# Mutations in a minibinder against a DUF3800 domain-containing protein

A tryptophan on a β-strand, offering both an aromatic surface and a hydrogen-bonding partner, marked the binding site on the target, a DUF3800 domain-containing protein from Paraburkholderia. Most of the remaining site was helical and hydrophobic.

Target sequence: MSHPESPNGLNIFVDESGTFVLSNRKSAFCVVAAYVIPDRQLNEVADLISALRADSGAGAETKLRDLAEDSYGAFLGSLGRLGGLAFAVAVDVGLHRSEQVEHHRNMQARKIRENVPKMLYEEGRAALASLADGIETLPLQLYTQLVCQVGLFHTILTKAPLYFVQRDPSALSAFRWRID

Starting binder sequence: MSEISESDKDLGDKIQEKILDVMSKVILLQLYGDDEEDEDDPYLKDLKQMKKVILNIFKGFIQ

Backbone model:
Amino acid sequence: MSHPESPNGLNIFVDESGTFVLSNRKSAFCVVAAYVIPDRQLNEVADLISALRADSGAGAETKLRDLAEDSYGAFLGSLGRLGGLAFAVAVDVGLHRSEQVEHHRNMQARKIRENVPKMLYEEGRAALASLADGIETLPLQLYTQLVCQVGLFHTILTKAPLYFVQRDPSALSAFRWRID
Amino acid sequence: MSEISESDKDLGDKIQEKILDVMSKVILLQLYGDDEEDEDDPYLKDLKQMKKVILNIFKGFIQ
Repeated sequence: MSHPESPNGLNIFVDESGTFVLSNRKSAFCVVAAYVIPDRQLNEVADLISALRADSGAGAETKLRDLAEDSYGAFLGSLGRLGGLAFAVAVDVGLHRSEQVEHHRNMQARKIRENVPKMLYEEGRAALASLADGIETLPLQLYTQLVCQVGLFHTILTKAPLYFVQRDPSALSAFRWRID
Repeated sequence: MSEISESDKDLGDKIQEKILDVMSKVILLQLYGDDEEDEDDPYLKDLKQMKKVILNIFKGFIQ
């Protein structure tokens, strides 16, 4: 079996801010964000992260949102110079009542099930049925997060190829999702 | 605030992983596949149908 990864690829680092807990009429912004950078620049990003750890005195792992504002601004400036892309999707969870989100989740699961017969392979039919069951079972907090993630993933996968096809086309050989 | 169980987190991770796999495969096949032969490929048709269904999750929520 040939190895699925290539010598270059896009690294897509995804992080979330906010709890995605439905607040029922209280404004509460939740954000999913990503930074996209080719394999070739990973060592430079690692060097930047190591320098931030040294400045902050943090342990082995430092999340970007844990940094002081001045250090974060300088870090983003350095990331921009490396030729990476940043993406974000935000939602005000206060605009959605839990009953509305539950109805939306269940309706989407039903719509997915209606598409099962359209799949040409049994594996595809089984995959859609499993997806519908999973979505209908998913707690509303995680469902809301998933909706935002799908929007973010779509934006990345439509926009990042347009940017990198001219600048570093070999980076489009693989997508390496790093989500935490 | 309610606590999310470990089994709930595992379910969410599995759904996310499947979505990423489908969406990424469609793009990679479009970038590096043979476009003339890909129009009739039943495997790619299934992946595109899955992607379409997945994207409706986002579109339906925006209302």

All structures and outcomes were computed, and none was confirmed by experiment.

The 63-residue binder had two helices. Helix 1 ran from target P139 past F153 and the tryptophan, W177, to L172. Helix 2 ran from the target's M119–Y121 loop to its H104. Each design was made by mutating the best binder so far, the incumbent, and was compared with it.

(1) As for I15L+S24M+D46W, the binder was predicted to bind worse than the starting design. In helix 1, L15 kept the hydrophobic partners of I15 and added target L131, while M24 traded a hydrogen bond to target W177 for nonpolar packing. In helix 2, W46 lost the aspartate's hydrogen bonds to the backbone of target L120 and Y121. Either polar loss could have been responsible.

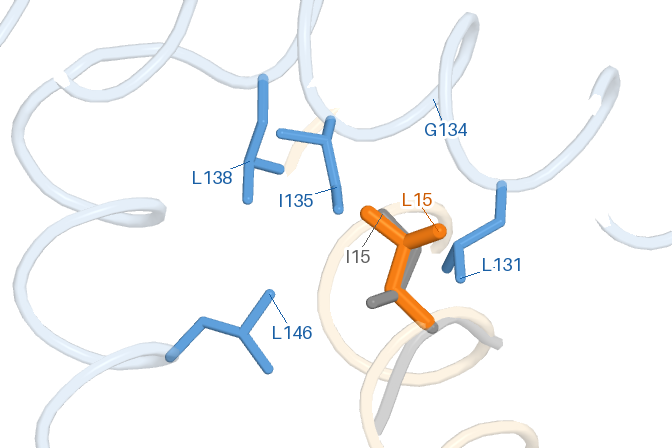
I15L is shown with target L131, G134, I135, L138 and L146, with the old side chain gray, the new one orange and target residues blue. Dashes in these pictures mark polar contacts in a single prediction; the text counts only contacts that most of the models share.

(2) With S24T, predicted binding held steady, and the starting design remained the incumbent. Threonine retained a hydroxyl and the hydrogen bond to target W177. Larger by a methyl group, it also touched target F175, without evident benefit.

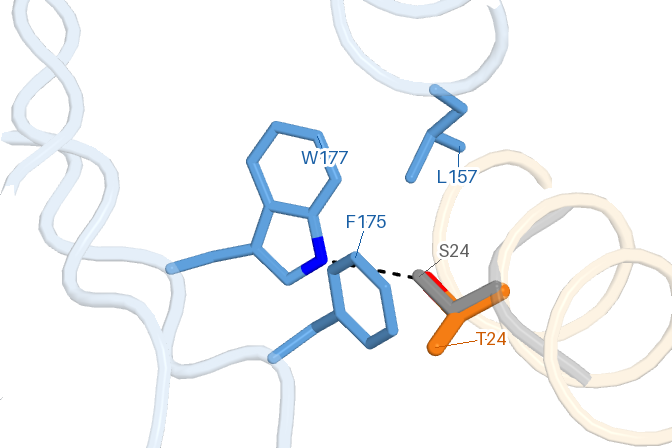
S24T is shown with target L157, F175 and W177.

(3) Here I19L was examined, and modelled binding was diminished. In helix 1, I19 had rested against target L146, V150 and F153. Leucine kept L146 and reached target L131 but left V150 and F153, suggesting that side-chain shape mattered here as well as hydrophobicity.

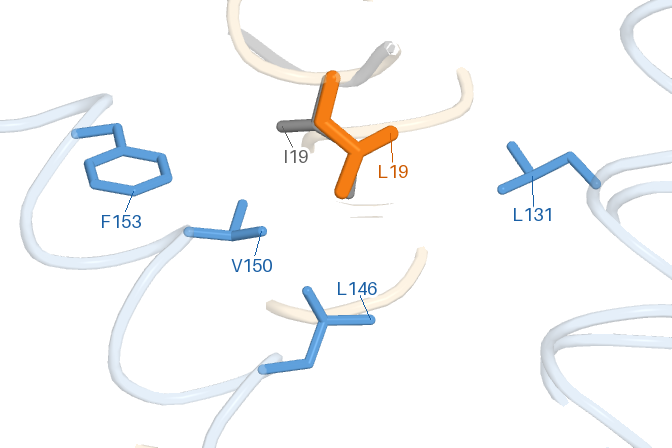
I19L is shown with target L131, L146, V150 and F153.

(4) As for I4V+M23L+I27M, the binder was expected to bind about as well as before. V4, in the N-terminal loop, still met target P139, Q141 and L142. In helix 1, L23 withdrew from target F153 and H154, whereas M27 added target P161. These conservative changes may have been individually neutral or may have offset one another.

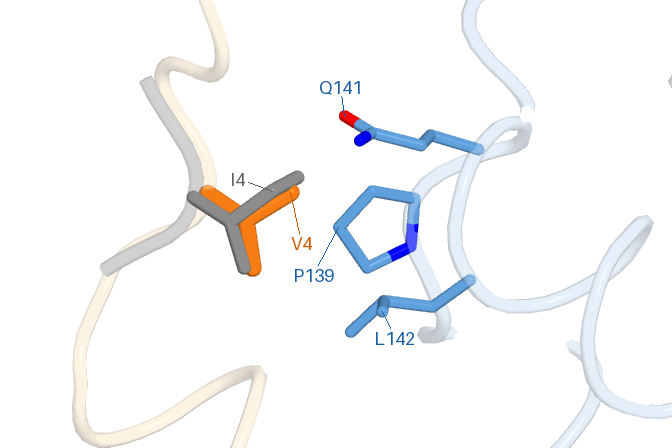
I4V is shown with target P139, Q141 and L142.

(5) With S24W, predicted binding weakened sharply. The indole lay against target F175, but the hydrogen bond to target W177 disappeared. Binder I27 and L28 also lost target F175, and binder L31 lost target L172, so the bulky ring probably pushed this end of helix 1 away.

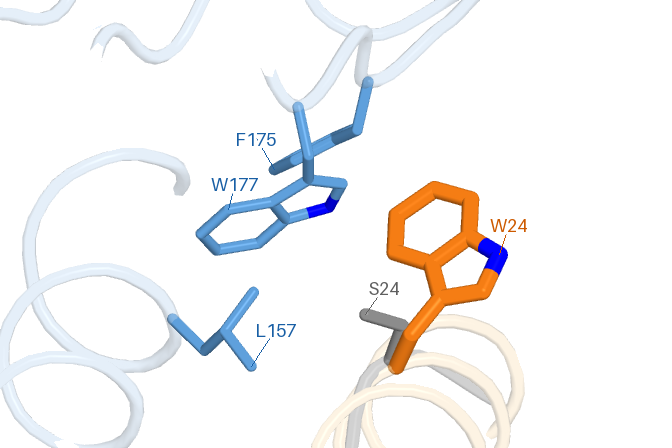
S24W is shown with target L157, F175 and W177.

(6) Here M1N+Q16R+Q49K was examined, and computed binding was essentially unaffected. The binder's first residue let go of target V21. R16 in helix 1 lost the hydrogen bond to target Q149 but stayed against F153 and I179. K49 in helix 2 lost the bond to target N115 while lying along K118 and M119. Neither glutamine's hydrogen bond appeared essential.

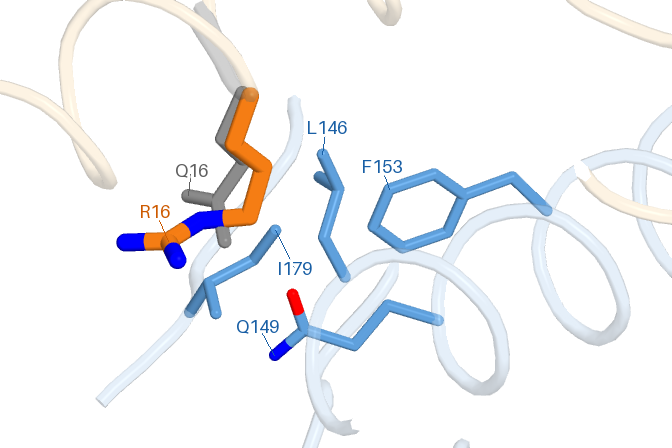
Q16R is shown with target L146, Q149, F153 and I179.

(7) As for Q16R+S24V+F61I, the binder ended up with weaker predicted binding. R16 formed a salt bridge with target E16, but V24, lacking a hydroxyl, lost the hydrogen bond to target W177. Near the end of helix 2, I61 kept target H104 and V147 but gave up H96, V101 and T144, along with the backbone hydrogen bond to H104. Losing the hydroxyl, the aromatic ring or both plausibly outweighed the new charge pair.

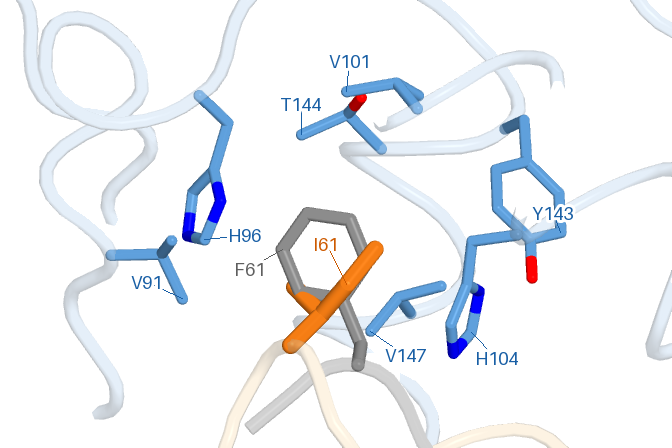
F61I is shown with target H96, V101, H104, T144 and V147.

(8) With K9F+D46F+G60T, predicted binding weakened greatly. The binder could not be placed reliably on the target, so no new contacts could be interpreted. Binder K9 and G60 had only grazed the target, whereas D46 had hydrogen-bonded to its L120–Y121 backbone. Removal of that carboxylate was a likely cause, though it was not tested alone.

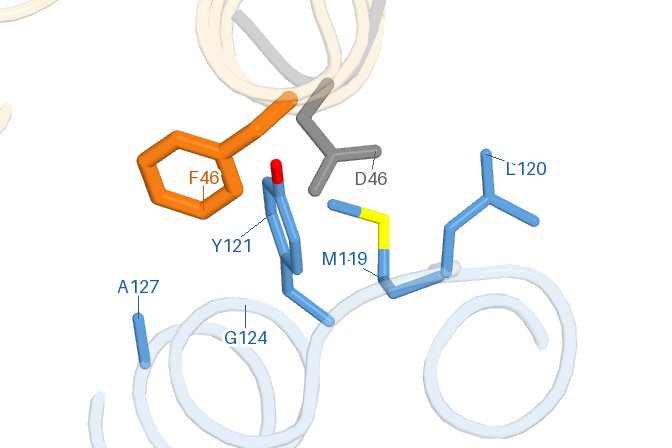
D46F is shown with target M119, L120, Y121, G124 and A127.

(9) Here L11V+L31K+N56K was examined, and modelled binding was reduced. The shorter V11 kept target G134 but no longer reached T137 or L138. K31 found no stable partner where leucine had met target L172, and neighboring binder Y32 also lost packing. Position 56 stayed at the fringe of target Q108. The cost probably came from thinner nonpolar contact toward the ends of helix 1.

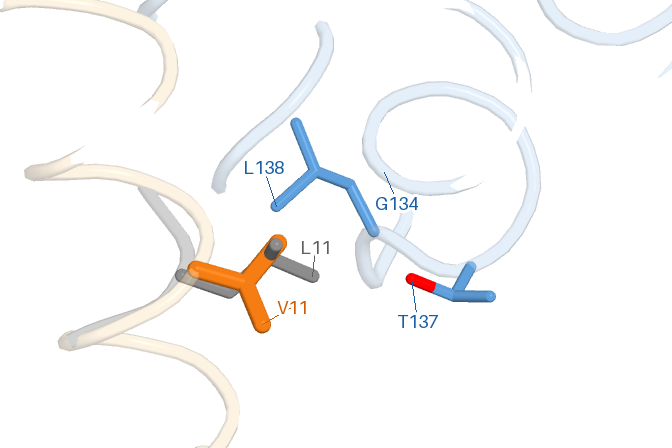
L11V is shown with target G134, T137 and L138.

(10) As for Q49N, the binder was predicted to bind about as well as before. The shorter amide stayed against target M119 but lost the hydrogen bond to target N115, more direct evidence that this bond contributed little.

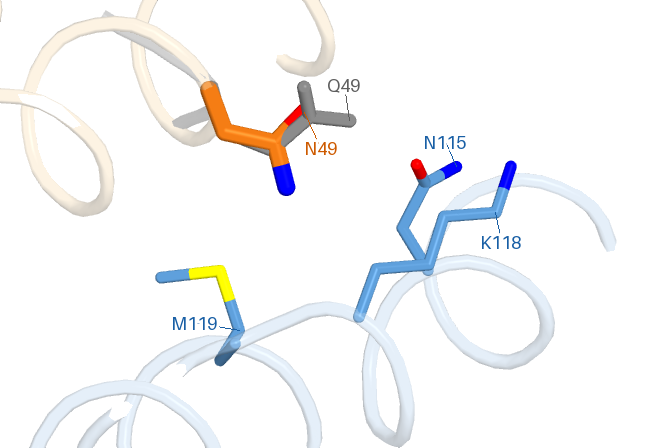
Q49N is shown with target N115, K118 and M119.

(11) With M23L, computed binding held steady. Methionine had lain against target F153, H154 and L157, whereas leucine only brushed F153 and L157. New helix 2 contacts, from binder I57 to target I112 and from binder I62 to target V89 and V147, may have compensated.

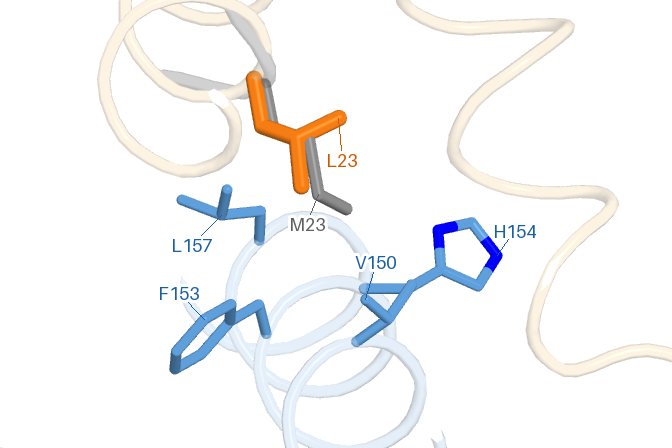
M23L is shown with target V150, F153, H154 and L157.

(12) Here S2M+D8N+K9R was examined, and predicted binding was little changed. N8 met target P139 as aspartate had, so the negative charge seemed unnecessary. M2 and R9 remained at the margins of target Q141 and L142, respectively. The starting design was still the incumbent.

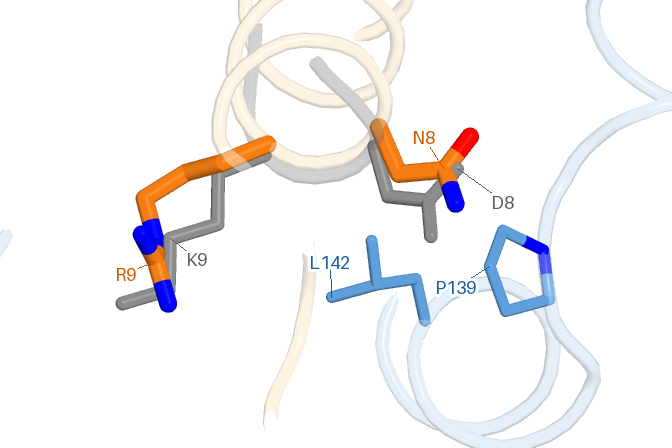
D8N and K9R are shown with target P139 and L142.

(13) As for D46E, the binder was predicted to bind better, and this design became the incumbent. Glutamate preserved the hydrogen bonds to the backbone of target L120 and Y121, while its packing shifted from target M119 and L120 to M119 and Y121. A carboxylate suits the exposed backbone amides of a loop, and the extra methylene may have let the helices settle more favorably while holding them. Binder I19 and I54 gained target L131, and binder F61 gained target V91, although some other contacts lapsed.

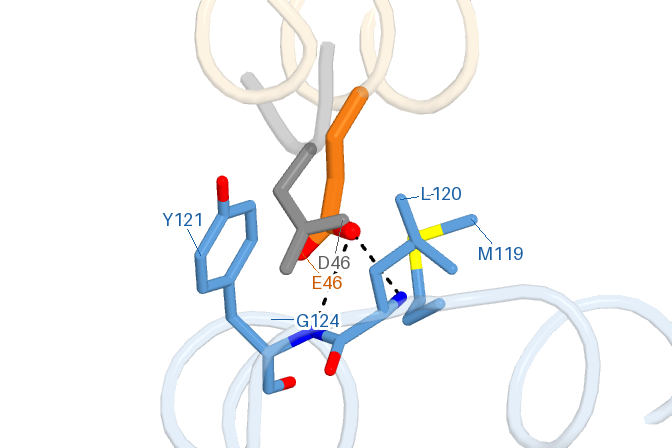
D46E is shown with target M119, L120, Y121 and G124.

(14) With L20F+Q49M+L55F, modelled binding fell far below that of the new incumbent. In helix 1, F20 kept target W177 but lost F153. In helix 2, F55 stayed on target H154, which binder M23 no longer reached. M49 lost the hydrogen bond to target N115, but that loss had been tolerated earlier, so crowding by one or both new rings was the likelier explanation.

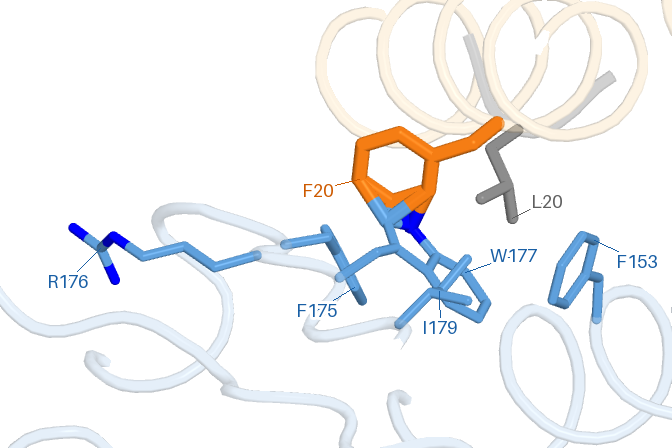
L20F is shown with target F153, F175, W177 and I179.

(15) Here Q49Y+M50F+F58L was examined, and predicted binding was about the same, leaving the incumbent in place. Y49 kept a hydrogen bond to target N115, and F50 exchanged target G124 for A127 and L131. Farther along helix 2, L58 retained target V147, V150 and G151 but lost V89. Added bulk in one part of the helix may have balanced reduced bulk in another.

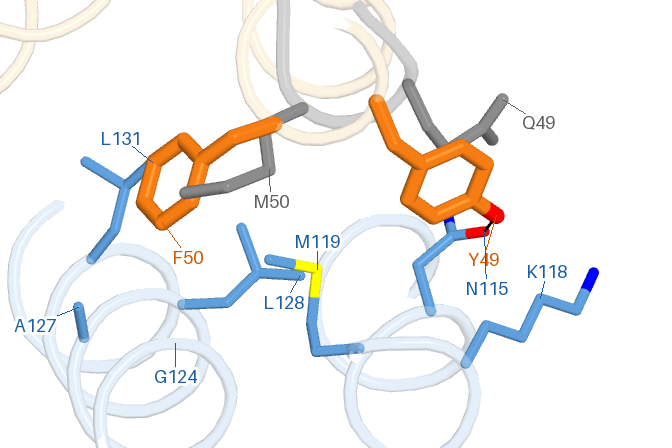
M50F and Q49Y are shown with target N115, K118, M119, A127, L128 and L131.

(16) As for I19T+Y43R+K51I, the binder was expected to bind far worse. T19 lost target L146 and only skimmed L131 and V150, and the hydrogen bond from binder S24 to target W177 also disappeared. In helix 2, R43 still met target Y121, while I51 lost only a marginal contact with target H154. A smaller, polar residue facing the hydrophobic patch was the most plausible cause, although I19T was not isolated.

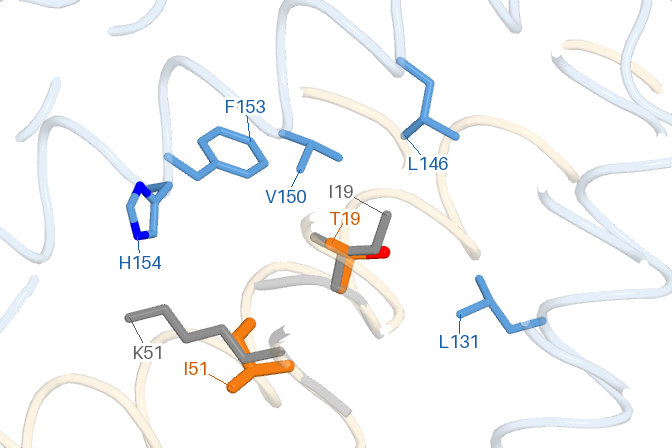
I19T and K51I are shown with target L131, L146, V150, F153 and H154.

(17) With S24T+L28M+G60S, predicted binding improved, and this design became the incumbent. T24 kept the hydrogen bond to target W177 and added F175, which M28 touched as leucine had. In helix 2, S60 hydrogen-bonded to target H104 and Q108, polar residues that glycine had scarcely reached. Binder K25 also gained a salt bridge with target E123, although binder D21 came near the same negative charge. S24T alone had been neutral in the starting design, which pointed toward G60S, but the contributions were not separated.

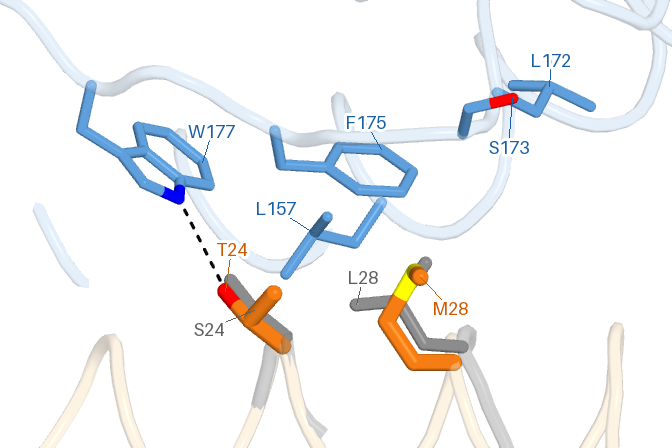
S24T and L28M are shown with target L157, L172, S173, F175 and W177.

Design 17 was the best overall. It carried S24T+L28M+D46E+G60S and was predicted to bind better than the starting design, with a confidently modelled interface.

Final binder sequence: MSEISESDKDLGDKIQEKILDVMTKVIMLQLYGDDEEDEDDPYLKELKQMKKVILNIFKSFIQ

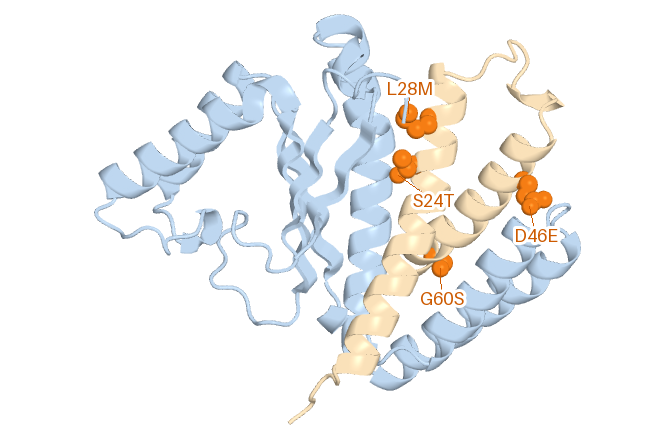
The final complex is shown with the target pale blue, the binder pale orange and the side chains that differ from the start as orange spheres.

The predictions favored a closely fitted hydrophobic face held by a few polar anchors. On helix 1, they favored isoleucine at position 19 against target L146, V150 and F153, and a small hydroxyl residue, serine or threonine, at position 24 for target W177. On helix 2, they favored a carboxylate at position 46, glutamate over aspartate, for the target's L120–Y121 backbone. Combined mutations gave less direct support for leucines at binder positions 11, 20, 31 and 55, serine at 60 beside target H104 and Q108, and phenylalanine at 61 among target H96, V101 and H104. Binder positions 23 and 49 and the N-terminal loop tolerated the changes tried. The changes to avoid, according to the predictions, were reshaping I19 or making it polar, removing the hydroxyl at 24, placing an aromatic ring at 46, and probably introducing phenylalanines at 20 and 55 together.